Mutating a helical minibinder against a six-bladed beta-propeller

The starting design is a 67-residue minibinder that lays two helices and their connecting loop against a six-bladed beta-propeller from the FCB group. Every structure and outcome here is computed, and nothing is measured.

Target: MKGFKSGALPLLAAVLLMGCSEADDDGMWRGRTEVVAGASRVISDAPVRHAPDQTADVTLEEDLVIEGGEGRSFASVFGITTDRSGNIYIADSDQKQISKFDESGAFQTAVGSLGVGPLQFKSPVDMALDDEGRLFVLDFELDRVTVFNPDLTFADIWSTQVTKPRRIRIDAEGNVLIFVITQHDLIYKYSPEGDPITKFYNPMETLRRSGTLKEFIAYSDAAMETTEDGYVVVSARHPYWIRKFDRVNGLELEFNRTTSFDMKPMARWTTTRRPPPVGVSGGLAVLPDGRIVNSIQYQEFEQVGLNAMGMPRLQMTKLDRWFDFFRPDGKWEMTAQFDEVGVPMHVDRQGRIYFAELEEDRVVRYHFVFPEEYN

Starting design: MDEDFEEFEEEFMETFAEVIDYDDRFQRRLRKGGKSSKANDKEMDKLMEAWHELIKLADKFEEIFKE

Here is the predicted structure of the unmutated complex.
Amino acid sequence: MKGFKSGALPLLAAVLLMGCSEADDDGMWRGRTEVVAGASRVISDAPVRHAPDQTADVTLEEDLVIEGGEGRSFASVFGITTDRSGNIYIADSDQKQISKFDESGAFQTAVGSLGVGPLQFKSPVDMALDDEGRLFVLDFELDRVTVFNPDLTFADIWSTQVTKPRRIRIDAEGNVLIFVITQHDLIYKYSPEGDPITKFYNPMETLRRSGTLKEFIAYSDAAMETTEDGYVVVSARHPYWIRKFDRVNGLELEFNRTTSFDMKPMARWTTTRRPPPVGVSGGLAVLPDGRIVNSIQYQEFEQVGLNAMGMPRLQMTKLDRWFDFFRPDGKWEMTAQFDEVGVPMHVDRQGRIYFAELEEDRVVRYHFVFPEEYN
Amino acid sequence: MDEDFEEFEEEFMETFAEVIDYDDRFQRRLRKGGKSSKANDKEMDKLMEAWHELIKLADKFEEIFKE
């Protein structure tokens, strides 16, 4: 049986194989499961582990701090990834550099400078590693991928053929996935050599038929991760939906939970109208145990005057973040809060989570501490 | 309608992608309970200006193509 548990089995056999999986101990979970256009949909109203108005006793313990290499501090860390040996790769978009550190945080080497040549970048925005340890670096301004050997020597370079690509991942088959905000499909798949294979995920088709351009803008951004068992996980910035696509890039599962605030993007405001609150998904991580972690945030603003151009100036007056943990079946397991961290940047094969702490010019690695009963 | 509309829409989406990338960079600096700083306030002003221009462009775009 391949992929998600709803493979191409006969109806009776599929029922038998799935008959007990929905009877797993769901604890306090409440919600509904339905099928929409051939995909499973799971909407959670209460999590497995606690009441919906509480948070779980999950904490982060710091285990590594990286302050830079070659005697320089980080300026704008935008990408973090790791290889199988635990080496850590950090992209600094302002310094136009990719730096490599070993698992203990010791600087190994770096590559990059401002420019358009093979070892140069304008906006290195994201990175991914393949199973051979080759590093694929995505440049948002040059619309290209540069491929490096594990020692950061040049290997290859190719055009994405799409404009302003934002995210890159390598799937379980070694193919390259690139996420781009556009009026068409948002995910493009290539061979490791940059040959186009296919494209998928088009939430805009429904919106174009029934919505306005502002709604189109509101729903087009997302975070993207891959799993070792072959899924592509996509977390929309708003509204709250996380989607799993199978190995042939078909939608298999979409899920969310109810929130105490509206998941709505930044809206237009004027000098005479208070800005509405913002609620968005801010980051996505997939743990080695199969948990899907989605960071969401709620922000409030006040107008504090006008800028030099006569437009409203805003000051953020509230920022709350939550980390929602979902089971692989899409049921809401628990929600936690972690003080003093931002959005997740990466999770390695050991389940350690990485954040950029830019006001202190550092990258920090943590491990999760779960209550024993959650293991 | 036609080719000019499609080129205009693509140019708009490129601008939107740049604003979202900038928003992403700013949001990654923020931590719960972090203090306002002169640098963060300045970056917030730039981000808000970019969002304002994008929203105005979206309104103008929809007005043109509603006719």

On binder helix 1, Phe12, Met13 and Phe16 cover a hydrophobic target patch that includes Ile181, Leu213 and Ile217, while binder Asp23 and Asp24 pair with target arginines. The loop lies along target Met316, Leu319 and Arg321. On helix 2, Met44 and Met48 meet target Phe301 and Leu314, respectively. Each design mutates the template, meaning the best design so far.

1. Arg28→Tyr. In helix 1, the arginine touches target Phe78 and Met345, hydrogen-bonds to the Phe78 backbone and sits near the like charge of target Arg167. The result is a predicted loss. The binder cannot be placed reliably, so a poor fit of the rigid, bulky ring is only a guess.

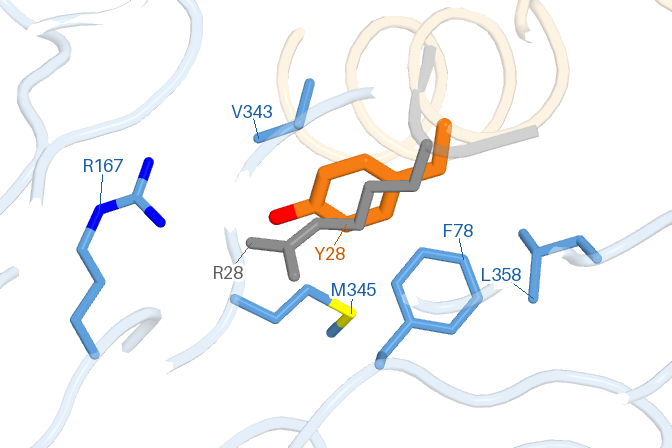
Arg28→Tyr beside target Phe78, Arg167 and Met345, with the old side chain gray, the new one orange and target residues blue. Dashes in these pictures mark polar contacts in a single prediction; the text goes by what most predictions agree on, which may be fewer bonds.

2. Leu30→Ser/His52→Asp. The loop leucine contacts target Met316 and Leu319, and its backbone bonds to target Arg321; the helix 2 histidine rests on target Met311. A predicted gain makes this the template. Ser30 gives up only Leu319, Asp52 keeps Met311, and binder Phe26 picks up target Phe301. A smaller loop residue may let the binder settle better, but neither mutation can be credited alone.

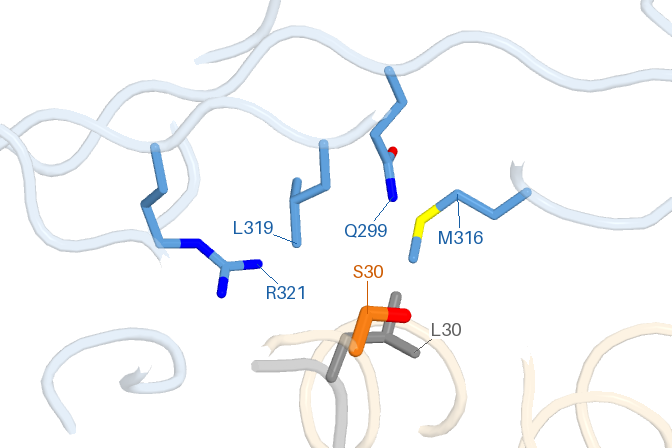
Leu30→Ser with target Met316, Leu319 and Arg321.

3. Arg25→Lys. This helix 1 arginine lies against target Phe78, hydrogen-bonds to target Ser76 and forms a salt bridge with target Asp94. The swap brings a predicted loss. Lysine retains only Phe78, suggesting that positive charge is insufficient without arginine's reach and multiple hydrogen-bond donors.

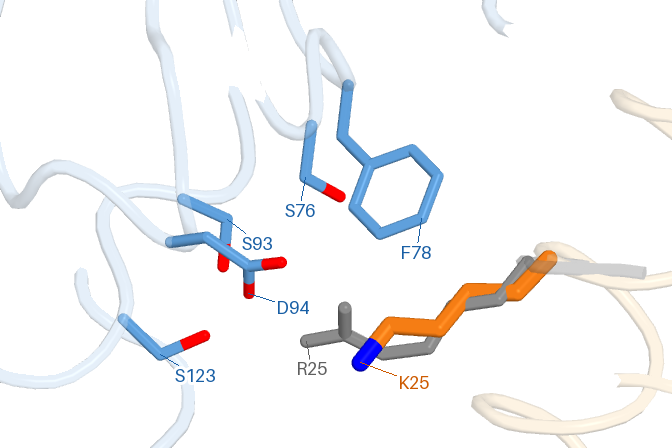
Arg25→Lys near target Ser76, Phe78 and Asp94.

4. Arg28→Asp. In the current template, the arginine leans on target Phe78 and Met345. A large predicted loss follows, with no dependable binding arrangement. A short carboxylate is probably costly to strip of water beside these nonpolar side chains.

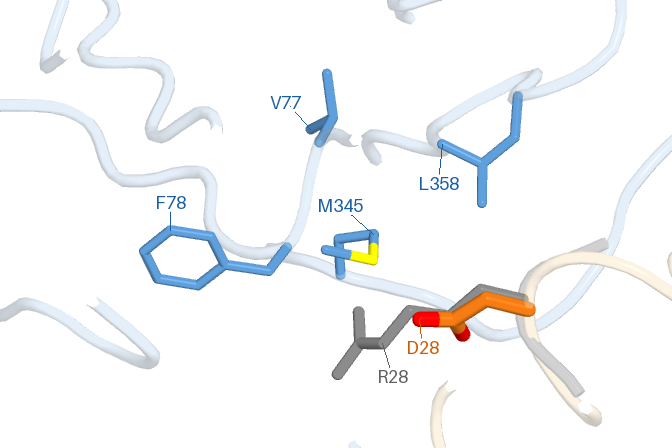
Arg28→Asp among target Phe78, Met345 and Leu358.

5. Arg29→Phe. At the end of helix 1, the arginine bonds to the backbone of target Ala75 and touches target Leu358. This design is a predicted loss. Phenylalanine preserves the Leu358 contact but has no side-chain donor for the hydrogen bond, which may explain the cost.

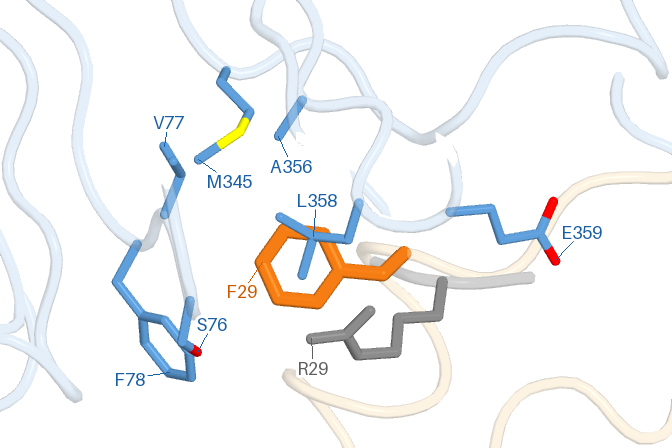
Arg29→Phe next to target Ser76, Leu358 and Glu359.

6. Lys35→Tyr. The loop lysine has no consistent partner on the target. Predicted binding is essentially unchanged, and the template keeps lysine. Tyrosine reaches target Met316 and Thr317, but binder Ala17 and Arg31 shed contacts, perhaps cancelling the benefit.

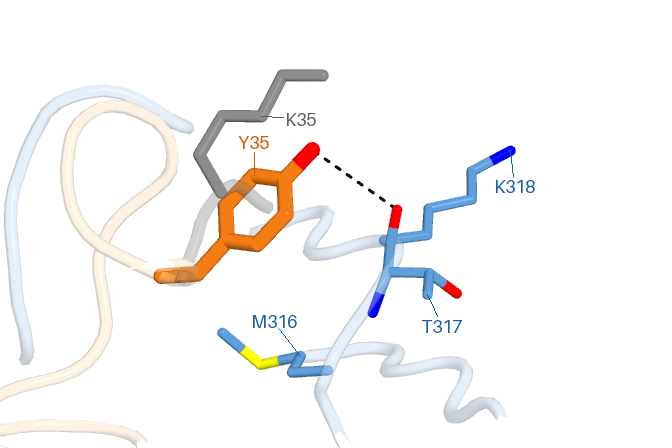
Lys35→Tyr alongside target Met316, Thr317 and Lys318.

7. Arg31→Ser. This loop arginine runs along target Glu340 and Val341 and pairs with target Glu360. The prediction is a loss, and the binder's placement becomes uncertain. Serine presumably lacks the length and charge to engage this acidic region.

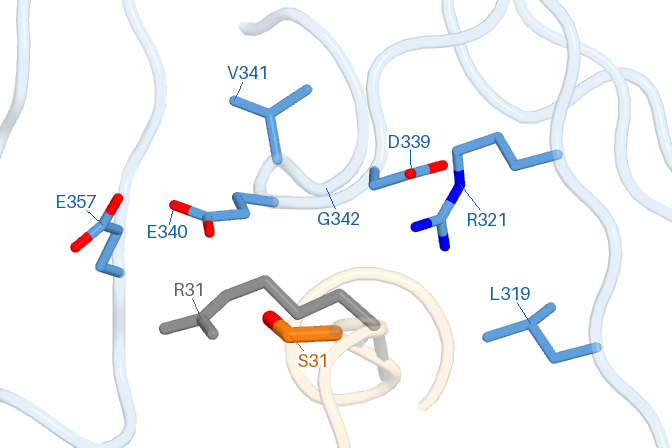
Arg31→Ser with target Asp339, Glu340 and Val341.

8. Phe16→Leu/Arg25→Ala. In helix 1, Phe16 covers target Ile181 and Ile217, while Arg25 engages target Ser76, Phe78 and Asp94. Together the mutations give a predicted loss. No trustworthy model of the complex emerges; reduced hydrophobic coverage, a missing salt bridge or both could be responsible.

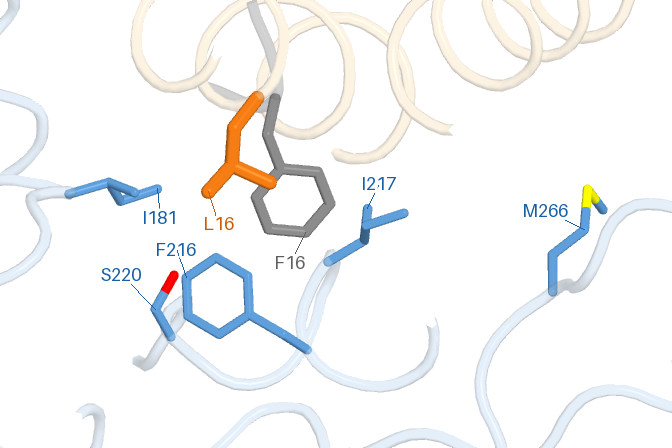
Phe16→Leu near target Ile181, Phe216 and Ile217.

9. Met13→Ile. The helix 1 methionine sits against target Ile181 and Thr182. This yields a predicted gain and becomes the template. The binder shifts: Ile13 meets target Thr163 and Lys164, binder Glu14 pairs with that lysine, and binder Phe12 and Phe16 reach target Phe216. Binder Glu9 loses its salt bridge to target Arg208. The shorter, branched side chain may help by allowing the whole helix to reseat.

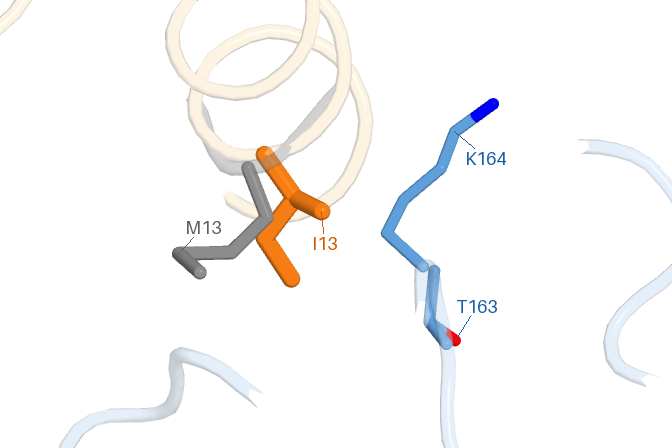
Met13→Ile by target Thr163 and Lys164, with the old binder overlaid on the new pose.

10. Gln27→Ser. From helix 1, the glutamine side chain hydrogen-bonds to target Gln297, Gln299 and Arg321, and its backbone also bonds to Arg321. The predicted loss is large. Serine keeps the backbone bond and finds target Arg237, but appears too short to replace the amide's network.

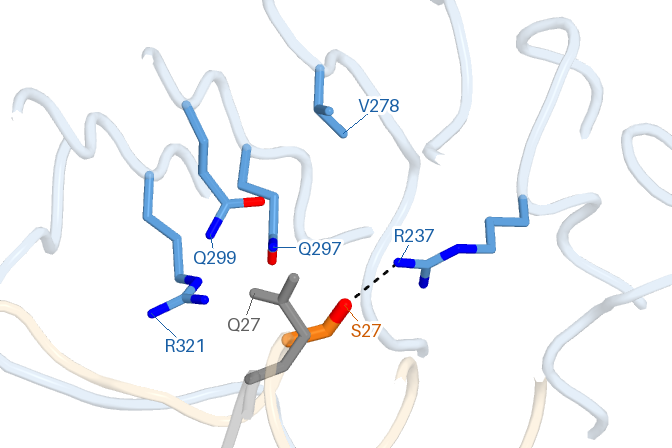
Gln27→Ser among target Arg237, Gln297, Gln299 and Arg321.

11. Ile20→Leu/Gln27→Asn. Ile20, in helix 1, contacts target Arg166 and Ile181, and Gln27 bonds to target Gln297, Gln299 and Arg321. The pair registers a predicted loss. Leu20 holds both partners and adds target Asp221. Asn27 still reaches the glutamines but, like serine, lacks the side-chain bond to Arg321. That bond may matter, although the leucine's effect cannot be separated.

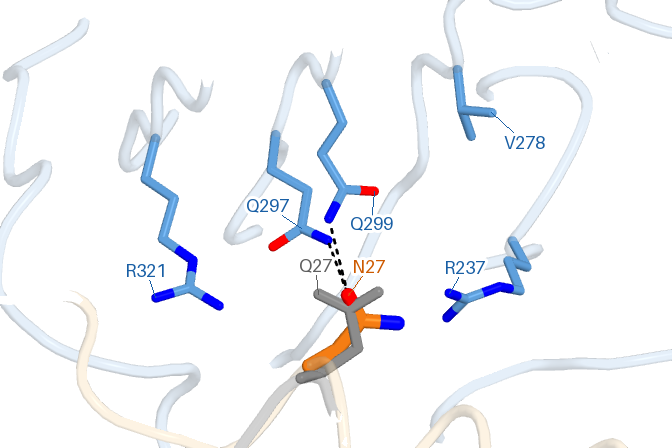
Gln27→Asn with target Gln297, Gln299 and Arg321.

12. Phe26→Met. The ring projects from helix 1 onto target Phe301 and Met316. Replacing it produces a predicted loss. Methionine makes no lasting target contact, so a flexible chain seems a poor substitute for a broad aromatic face here.

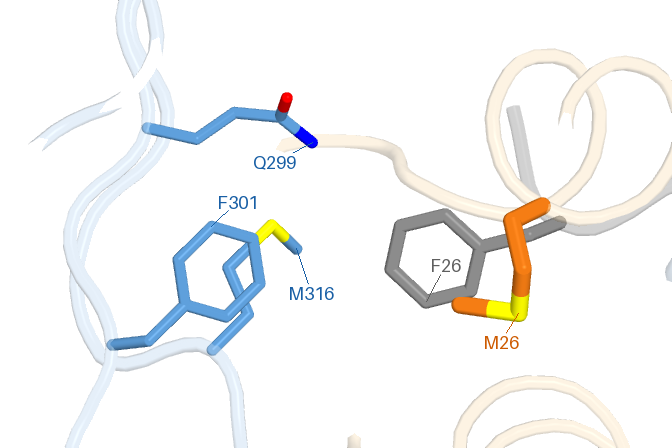
Phe26→Met beside target Phe301 and Met316.

13. Arg28→Leu. The arginine now touches target Met345 and Leu358, bonds to the backbones of target Phe78 and Leu358, and lies near target Arg167. The design shows a predicted gain and is the new template. Leucine loses those bonds but nestles among Phe78, Met345 and Leu358, bringing no positive charge near Arg167. Given the tyrosine and aspartate results on earlier templates, this pocket seems to prefer a medium-sized aliphatic group.

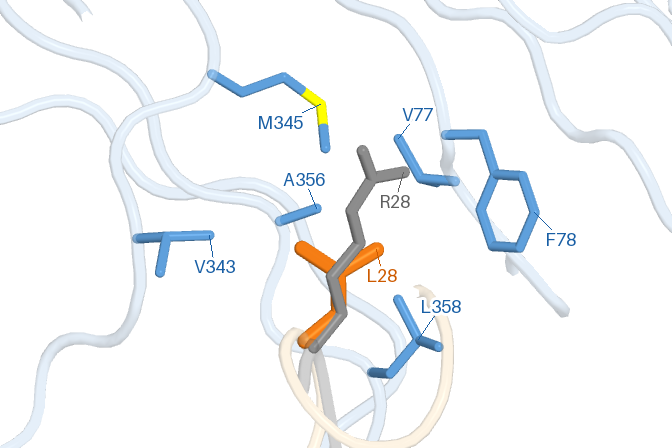
Arg28→Leu among target Phe78, Met345 and Leu358.

14. Met48→Gln/Trp51→Tyr. On helix 2, Met48 touches target Pro276 and Leu314, and Trp51 spans target Ile217, Met266, Trp269 and Pro277. Predicted binding stays about level, so neither mutation is kept. Gln48 bonds to the backbones of target Pro312 and Leu314. Tyr51 bonds to the Met266 backbone and lies along target Ala267 and Arg268. New hydrogen bonds may roughly offset lost hydrophobic contact.

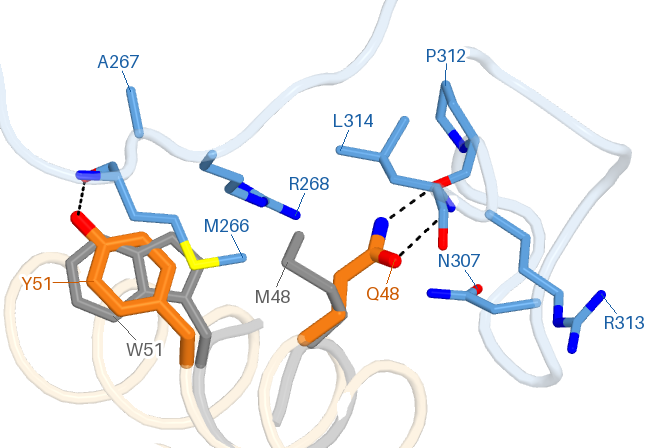
Met48→Gln/Trp51→Tyr with target Met266, Arg268, Pro312 and Leu314.

15. Phe61→Tyr. Late in helix 2, the phenylalanine rests against target Leu213. Adding the hydroxyl leads to a predicted loss. Tyrosine does not stay in contact with the target, possibly because its polar tip favors solvent over this nonpolar surface.

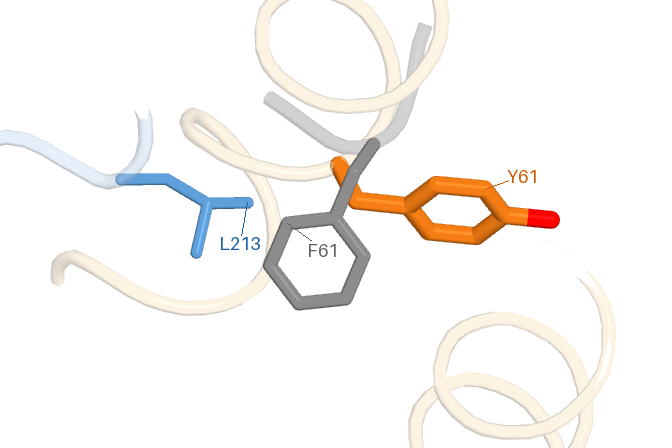
Phe61→Tyr and target Leu213.

Design 13 is the best overall, carrying Met13→Ile/Arg28→Leu/Leu30→Ser/His52→Asp. It shows a large predicted gain over the start, and its interface is modelled with confidence.

Final design: MDEDFEEFEEEFIETFAEVIDYDDRFQLRSRKGGKSSKANDKEMDKLMEAWDELIKLADKFEEIFKE

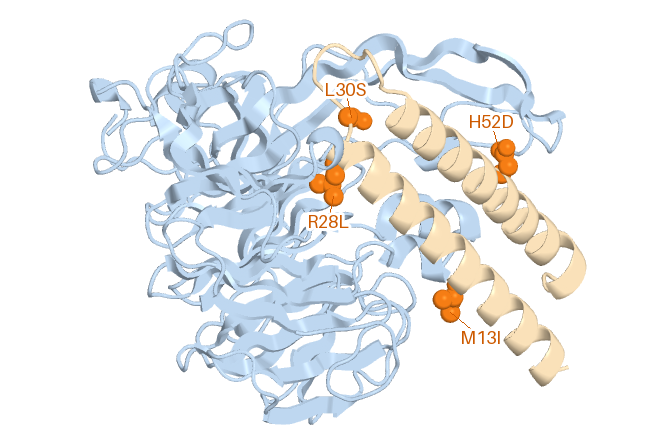
The final complex, with the target pale blue, the binder pale orange and side chains that differ from the start as orange spheres.

Against this target, the predictions favor well-fitted nonpolar side chains on the binder: leucine at 28 for the target's Phe78, Met345 and Leu358 pocket, isoleucine at 13, and phenylalanine at 26 and 61. Binder Phe12 and Phe16 cover the patch around target Ile217, though neither is tested alone.

The favored polar residues have reach: binder Gln27 for target Gln297 and Arg321, and arginines at binder positions 25, 29 and 31 for target Asp94, Glu359 and Glu360. Binder Ser30 and Asp52 are supported only as a pair, while position 35, and 48 and 51 together, tolerate the changes tried. The predictions argue against shortening the polar side chains at 25, 27 and 31, putting phenylalanine at 29, placing aspartate or tyrosine at 28, and replacing Phe26 with a flexible chain or Phe61 with a more polar ring.